# Tuning a minibinder against a Methanofollis EVE domain protein

The target, an EVE domain-containing protein from Methanofollis: MTCWIAVSEEDKWETIREKMVWAVAQRHADTISKVELGDRLLVYIHDLEEPSFLGAFEIASELYINRIPLFSGTEEGYPLRVKLKPAAAFQGPIQVAPLAKELKVLKNIDNWRDELAAQAMRAIPDEDYSRILAASVVPVR

The starting design, a 64-residue minibinder: NSFDEYFDNDEGLTPAERQLQQLLQIIELAAYIREQEDQPEVVRRLRPALMRLIEQFIRDAAAQ

A model of the two together, with the target as the first chain:
């Protein structure tokens, strides 16, 4: 079981949460192909005024292809996809700034914003996942 | 409506519909890989994913 941070934008979050799918462009094939059933995934929205984790999920399918554009307003398809199911419910955004010094995955605390946004997906230590969840307020119903 | 529109949504599927969805996902991934034949690195990354879909389909079919 691997824990992941998945990086997205504010204008995509509603679709991700409603469709319960994580999708990436072809250039990320190597990373998403390593994802396994039961892995954990934290969705991080990097372009908020306070960049935050907005949801925690479990990977619920093998990798599949869907060519129908997922996000409105773009022809970019994001064809490499996995299904999600809820792992925890957040009462609100979990801001990174107060946690940054405690996350082992972050190597440069003075530049954590750019470091987190540098990759669409990255594996994280289980400790980091647990620490972020400890800041959440309710379990999944 | 094409079955492609249902690949992201698996709620309300009968067992037979779910098996058909899995088969169509296998076919779609195989077609996608074939289209990338001039990009060997993409083929190498995705071929194991195709094998996992096939194995899952076989396991699910055997379990019924």
């Amino acid at each position: 079981m691997t824990c992941w941070i998945a990086v997205s934008e504010e204008d995509k979050w509603e679709t991700i949460r409603e469709k319960m799918v994580w999708a990436v462009a072809q250039r990320h094939a190597d990373t998403i192909s390593k994802v396994e059933l039961g892995d954990r995934l934290l969705v991080y929205i990097h372009d908020l005024e306070e960049p935050s984790f907005l949801g925690a999920f479990e990977i619920a399918s093998e990798l599949y292809i869907n060519r129908i554009p997922l996000f409105s307003g773009t022809e970019e398809g994001y064809p490499l996809r996995v299904k999600l199911k809820p792992a925890a419910a957040f009462q609100g955004p979990i801001q990174v700034a107060p946690l940054a010094k405690e996350l082992k995955v972050l190597k440069n605390i003075d530049n954590w914003r750019d470091e987190l946004a540098a990759q669409a997906m990255r594996a994280i230590p289980d400790e980091d996942y647990s620490r972020i969840l400890a800041a959440s307020v309710v379990p999944v119903r | 409506n094409s079955f492609d529109e249902y690949f992201d949504n698996d709620e309300g599927l009968t067992p037979a519909e779910r098996q058909l969805q899995q088969l169509l996902q296998i076919i779609e991934l195989a077609a996608y890989i074939r289209e990338q034949e001039d990009q060997p690195e993409v083929v190498r990354r995705l071929r194991p994913a195709l094998m996992r879909l096939i194995e899952q389909f076989i396991r699910d079919a055997a379990a019924q």

The site on the target has two neighboring parts. One is a loop running from E62 to L70, backed by the strand residues L80, R81 and K83. The other is Q26 and the helix just after it, which presents A29, D30, S33 and K34.

The binder meets this surface with three helices. In the starting design, helix 1 lies against the target's Y64, N66 and I68 and reaches R81 and K83. Helix 2 crosses the target's I65 and R67 toward Q26, while helix 3 spans the target's helix and the start of the loop at E62 and L63.

Every structure and outcome here is a computed view of the interface, not a lab measurement. Each candidate adds a mutation to the reference, meaning the best design so far.

## Helix 2 and the middle of the site

Following Y32S, the target is predicted to be bound far worse than by the reference. The binder's Y32 hydrogen bonds to the target's Q26 and rests against Q26, I65, R67 and P79. With serine there, the binder cannot be placed on the target with any confidence. Serine keeps a hydroxyl but has neither the reach nor the surface of the ring, which probably accounts for the loss.

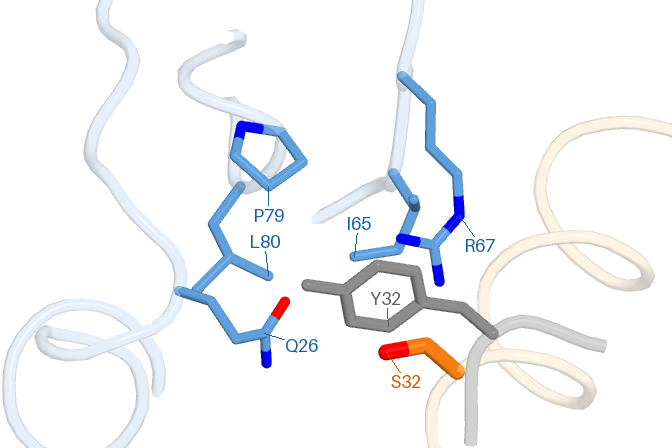
Y32S beside the target's Q26, I65, R67, P79 and L80, with the old side chain in gray, the new one in orange and target residues in blue. Only one of the repeated predictions is pictured each time, with dashes for its possible hydrogen bonds; the discussion ignores those that don't recur across predictions.

With Q25I, the modelled interface is worse than that of the reference. The binder's Q25, earlier in helix 2, leans on the target's Y64, whereas isoleucine finds no lasting contact. The binder shifts, and although its Y6 now meets the target's Y64, its D8 loses the hydrogen bonds to the target's Y64 and N66. A shorter, branched side chain may be unable to reach the surface that glutamine uses.

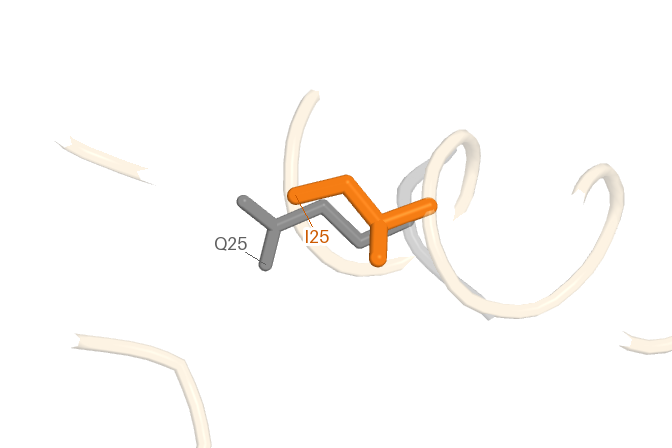
Q25I, with the old binder laid onto the new pose and no target residue close enough to draw.

Swapping in Y32H is expected to leave a weaker binder. Histidine touches the target's I65 and L80 but gives up Q26, including the hydrogen bond, along with R67 and P79. Contacts gained elsewhere, such as a salt bridge from the binder's D10 to the target's K83, do not make up the difference. The smaller, more polar ring seems a poor fit for this partly hydrophobic spot.

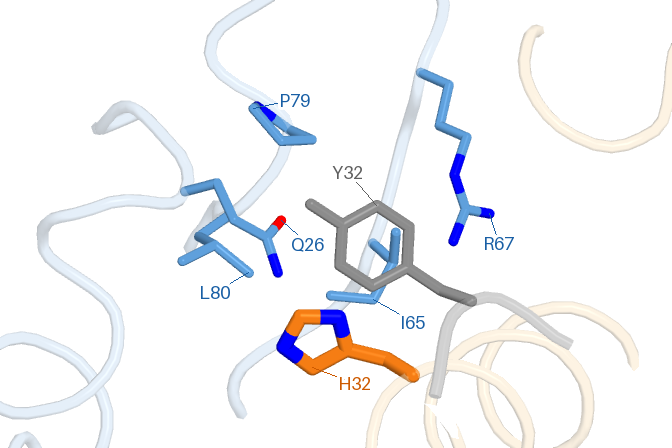
Y32H among the target's Q26, I65, R67, P79 and L80.

## Along the target's loop, from E62 to I68

Once R52L is introduced, the predicted interaction weakens. The binder's R52, on helix 3, forms a salt bridge with the target's E62 and a hydrogen bond to the backbone of the target's S33. Leucine still touches E62 but can make neither polar interaction, which suggests that this acidic part of the site prefers a long, positive partner.

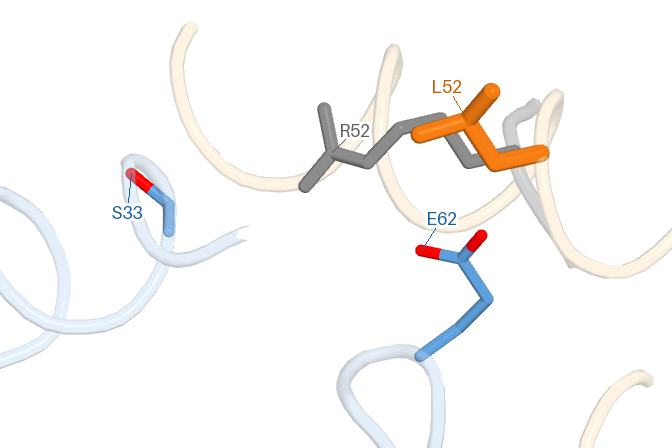
R52L with the target's S33 and E62.

Following Y32D, the complex is predicted to be far less stable. As with serine, no reliable binding arrangement emerges. Aspartate removes the bulk that covers the target's I65 and offers a charge that is costly to bury, a likely double penalty. The starting design remains the reference.

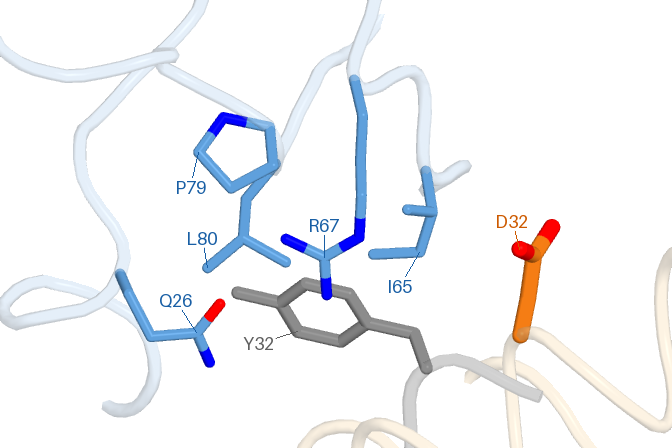
Y32D with the target's Q26, I65, R67, P79 and L80.

With D4A, the target is expected to be bound better than by the reference. The binder's D4, near the start of helix 1, sits against the target's I68. Alanine keeps that contact and adds a backbone hydrogen bond with the target's N66. A small nonpolar group plausibly suits an isoleucine neighbor better than a carboxylate does, and may let the helix settle closer. D4A is carried forward.

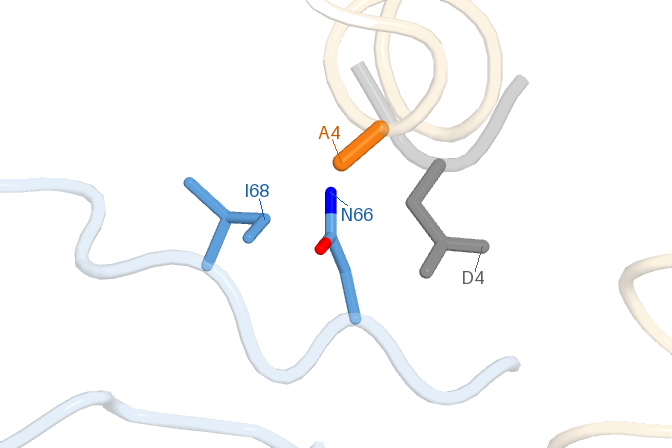
D4A beside the target's N66 and I68.

## Helices 2 and 3

The computed interface for Y32L is about as good as that of the new reference. Leucine cannot repeat tyrosine's hydrogen bond to the target's Q26, but it still covers Q26, I65 and L80. The binder repositions, and its E35 trades a salt bridge with the target's R67 for a hydrogen bond to Q26. Hydrophobic bulk can apparently stand in for the ring, given some rearrangement. With no clear gain, the reference keeps Y32.

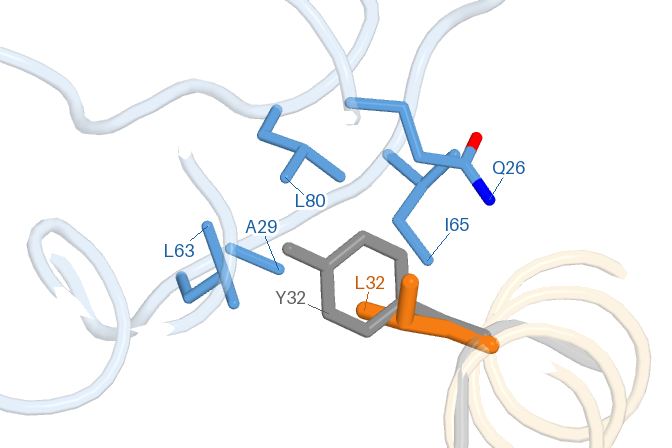
Y32L with the target's Q26, A29, L63, I65 and L80, the old binder laid onto the new pose.

Swapping in A49T gives a stronger predicted binder. On helix 3, the binder's A49 touches the target's L63, while threonine lies against E62 instead. Farther along, the binder's V42 gains contact with the target's A29 and D30, and its R45 hydrogen bonds to the D30 backbone, though a few contacts elsewhere drop away. The slightly larger, polar side chain may seat helix 3 more favorably. A49T joins the reference.

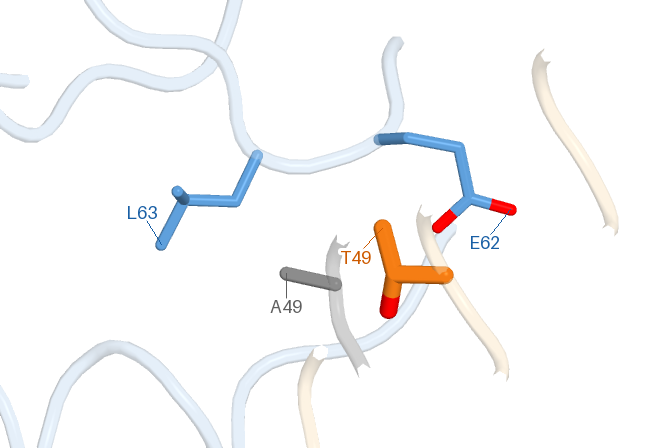
A49T next to the target's E62 and L63.

Once Q21L is introduced, the modelled interaction strengthens. Neither glutamine nor leucine makes a steady target contact from this position on helix 2. Elsewhere, the target's K83 exchanges a backbone hydrogen bond with the binder's D8 for a salt bridge with its D10, but the contacts do not really explain the gain. Leucine might help stabilize the binder's own helices. Q21L is kept.

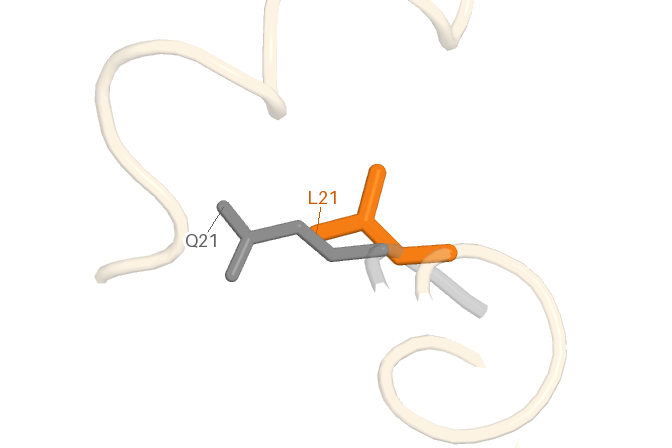
Q21L, with no target residue near enough to be drawn.

Following Y32F, the complex is expected to be about as stable as before. Removing the hydroxyl ends the hydrogen bond to the target's Q26, but the ring still covers Q26, I65 and L80 and also meets A29. Together with the leucine result, this suggests that binder position 32 depends more on nonpolar packing than on its hydrogen bond. Tyrosine stays in the reference.

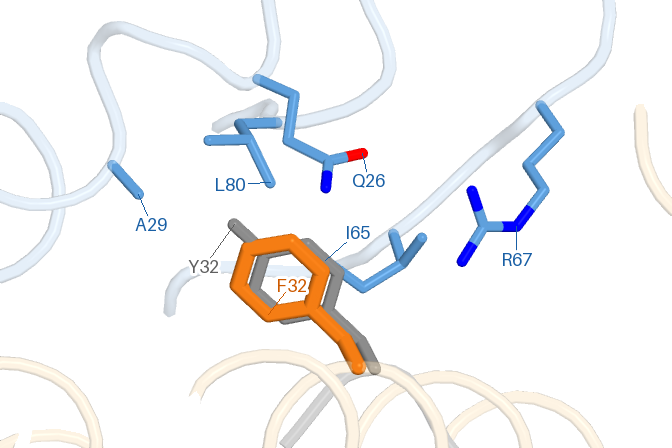
Y32F among the target's Q26, A29, I65, R67 and L80.

## Around the target's Y64, I65 and N66

After F7L, the target is predicted to be held more tightly than by the reference. At this helix 1 position, phenylalanine and leucine both lie against the target's Y64 and N66. The binder's E28 regains contact with the target's I65, while its D10 loses the salt bridge to K83. The unchanged partners at position 7 leave the cause unclear, although leucine may simply fit the loop more comfortably. F7L is carried forward.

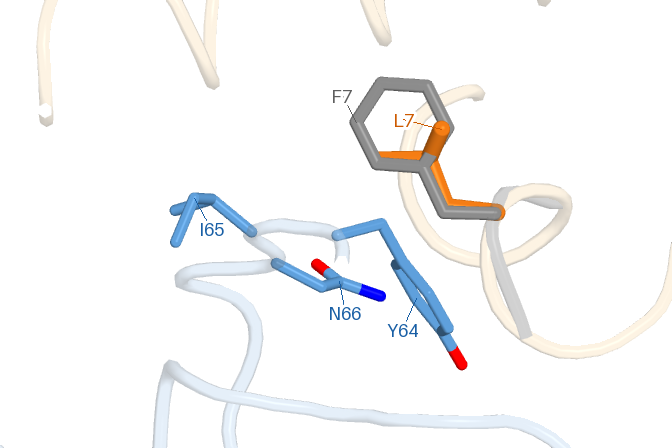
F7L against the target's Y64, I65 and N66.

For L29I, the computed interface is worse than the reference's. The binder's L29, on helix 2, only grazes the target's I65, and isoleucine makes fuller contact. However, the binder's Q25 comes off the target's Y64, and its V42 and R45 lose their packing and backbone hydrogen bond, respectively, with the target's D30. Branching close to the backbone may nudge the helices enough to outweigh the local gain.

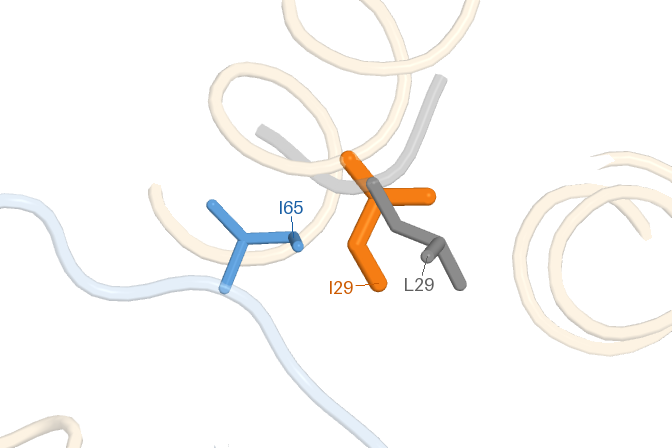
L29I beside the target's I65.

Swapping in D8I is predicted to leave a far weaker binder. The binder's D8, on helix 1, hydrogen bonds to the target's Y64 and N66, forms a salt bridge with R81 and touches V21. Isoleucine replaces all of that with a contact to the target's K19. The binder's A4 and L7 also lose their hold on N66, so the carboxylate appears to anchor this whole stretch of helix.

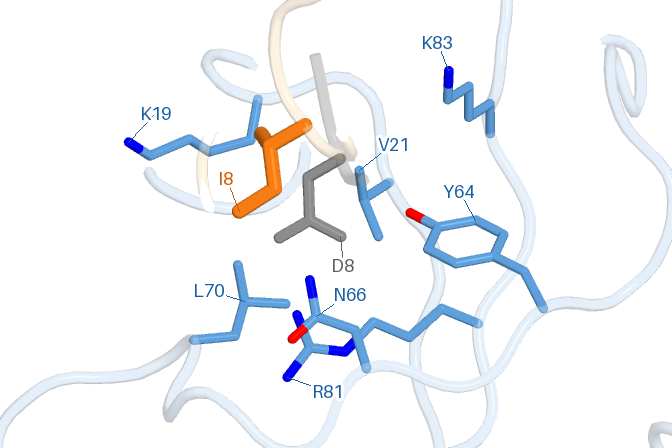
D8I with the target's K19, V21, Y64, N66, L70, R81 and K83.

## Helix 3 and the target's helix

Once R45I is introduced, the predicted interaction weakens sharply. The binder's R45 forms a salt bridge with the target's D30, hydrogen bonds to the D30 backbone and to S33, and lies along S33 and K34. Isoleucine offers only packing against the target's A29 and D30. Even the binder's distant A4 loses its contacts with the target's N66 and I68, suggesting that arginine helps set the position of the entire binder.

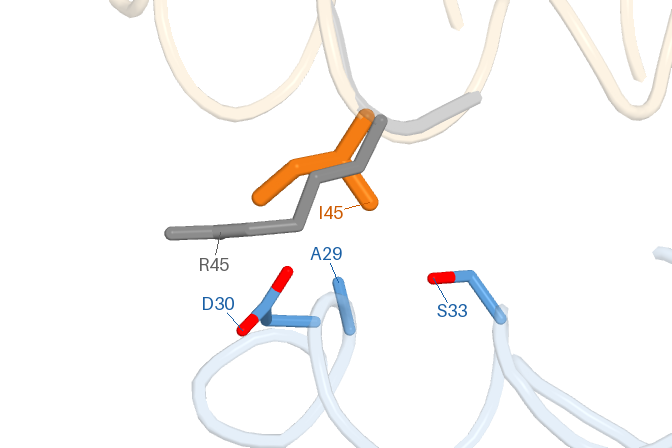
R45I with the target's A29, D30 and S33, the old binder laid onto the new pose.

Following R45Y, the modelled complex is less stable. Tyrosine preserves the packing on the target's S33 and K34 and removes a positive charge from beside K34, but it loses the polar bonds to D30 and S33. The retained packing may be why it costs less than isoleucine. Arginine's bonds seem to be worth more than any repulsion from the nearby lysine.

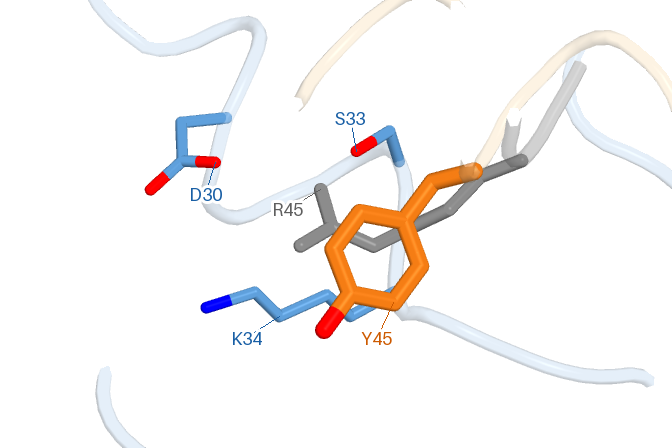
R45Y beside the target's D30, S33 and K34.

With V42K, the target is expected to be bound less well than by the reference. The binder's V42 rests on the target's A29 and D30. Lysine could in principle pair with that aspartate, but here it merely brushes the target's Q26 and A29, and the binder's R45 loses its hydrogen bond to the D30 backbone. A compact nonpolar side chain probably fits better where the two helices meet.

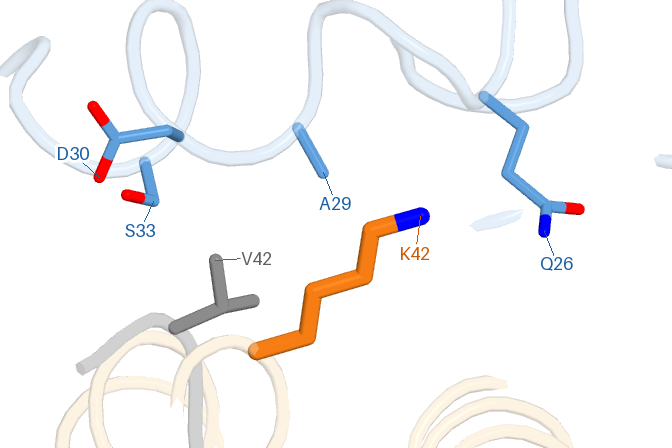
V42K with the target's Q26, A29, D30 and S33.

## Helix 1 and the target's loop

The predicted interface for D8F is worse than that of the reference. Phenylalanine lies against the target's Y64 and N66 but cannot supply aspartate's hydrogen bonds to them or its salt bridge to R81. The binder's A4 also loses the target's N66 and I68, and its L7 loses Y64. Staying in touch with the loop may explain why the ring does less harm than isoleucine. The reference keeps D8.

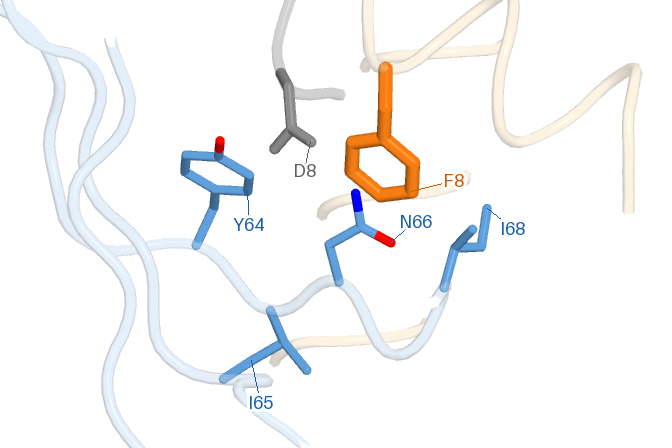
D8F with the target's Y64, I65, N66 and I68, the old binder laid onto the new pose.

## The whole interface

The best design carries D4A/F7L/Q21L/A49T. It is predicted to bind far better than the starting design, and its interface is modelled with confidence.

Its sequence: NSFAEYLDNDEGLTPAERQLLQLLQIIELAAYIREQEDQPEVVRRLRPTLMRLIEQFIRDAAAQ

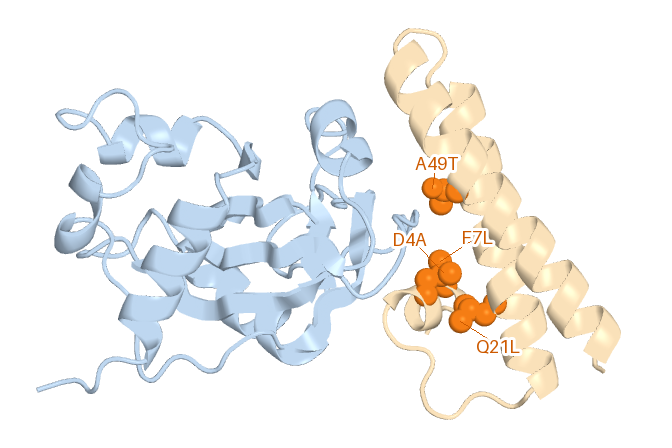
The final complex, with the target in pale blue, the binder in pale orange and the D4A/F7L/Q21L/A49T side chains as orange spheres.

The predictions favor a binder with a hydrophobic center between charged anchors. At the center, binder position 32 needs a sizeable, mostly nonpolar side chain over the target's Q26, I65 and L80, with tyrosine, phenylalanine and leucine serving about equally. On one side, aspartate at binder position 8 engages the target's Y64, N66 and R81. On the other, arginine at binder position 45 engages the target's D30 and S33, and arginine at 52 pairs with the target's E62.

Around these anchors, the favored binder residues are alanine at 4 against the target's I68, leucine at 7 against Y64 and N66, and valine at 42 against A29 and D30. Threonine suits binder position 49, where it hydrogen bonds to the target's E62 in the final model, and leucine helps at 21 without any steady target contact.

The predictions argue against small or strongly polar residues at binder position 32, lysine at 42, and isoleucine at 25 or 29. They also argue against trading the charged anchors at 8, 45 and 52 for hydrophobic or aromatic side chains, which still touch the target but give up the salt bridges and hydrogen bonds.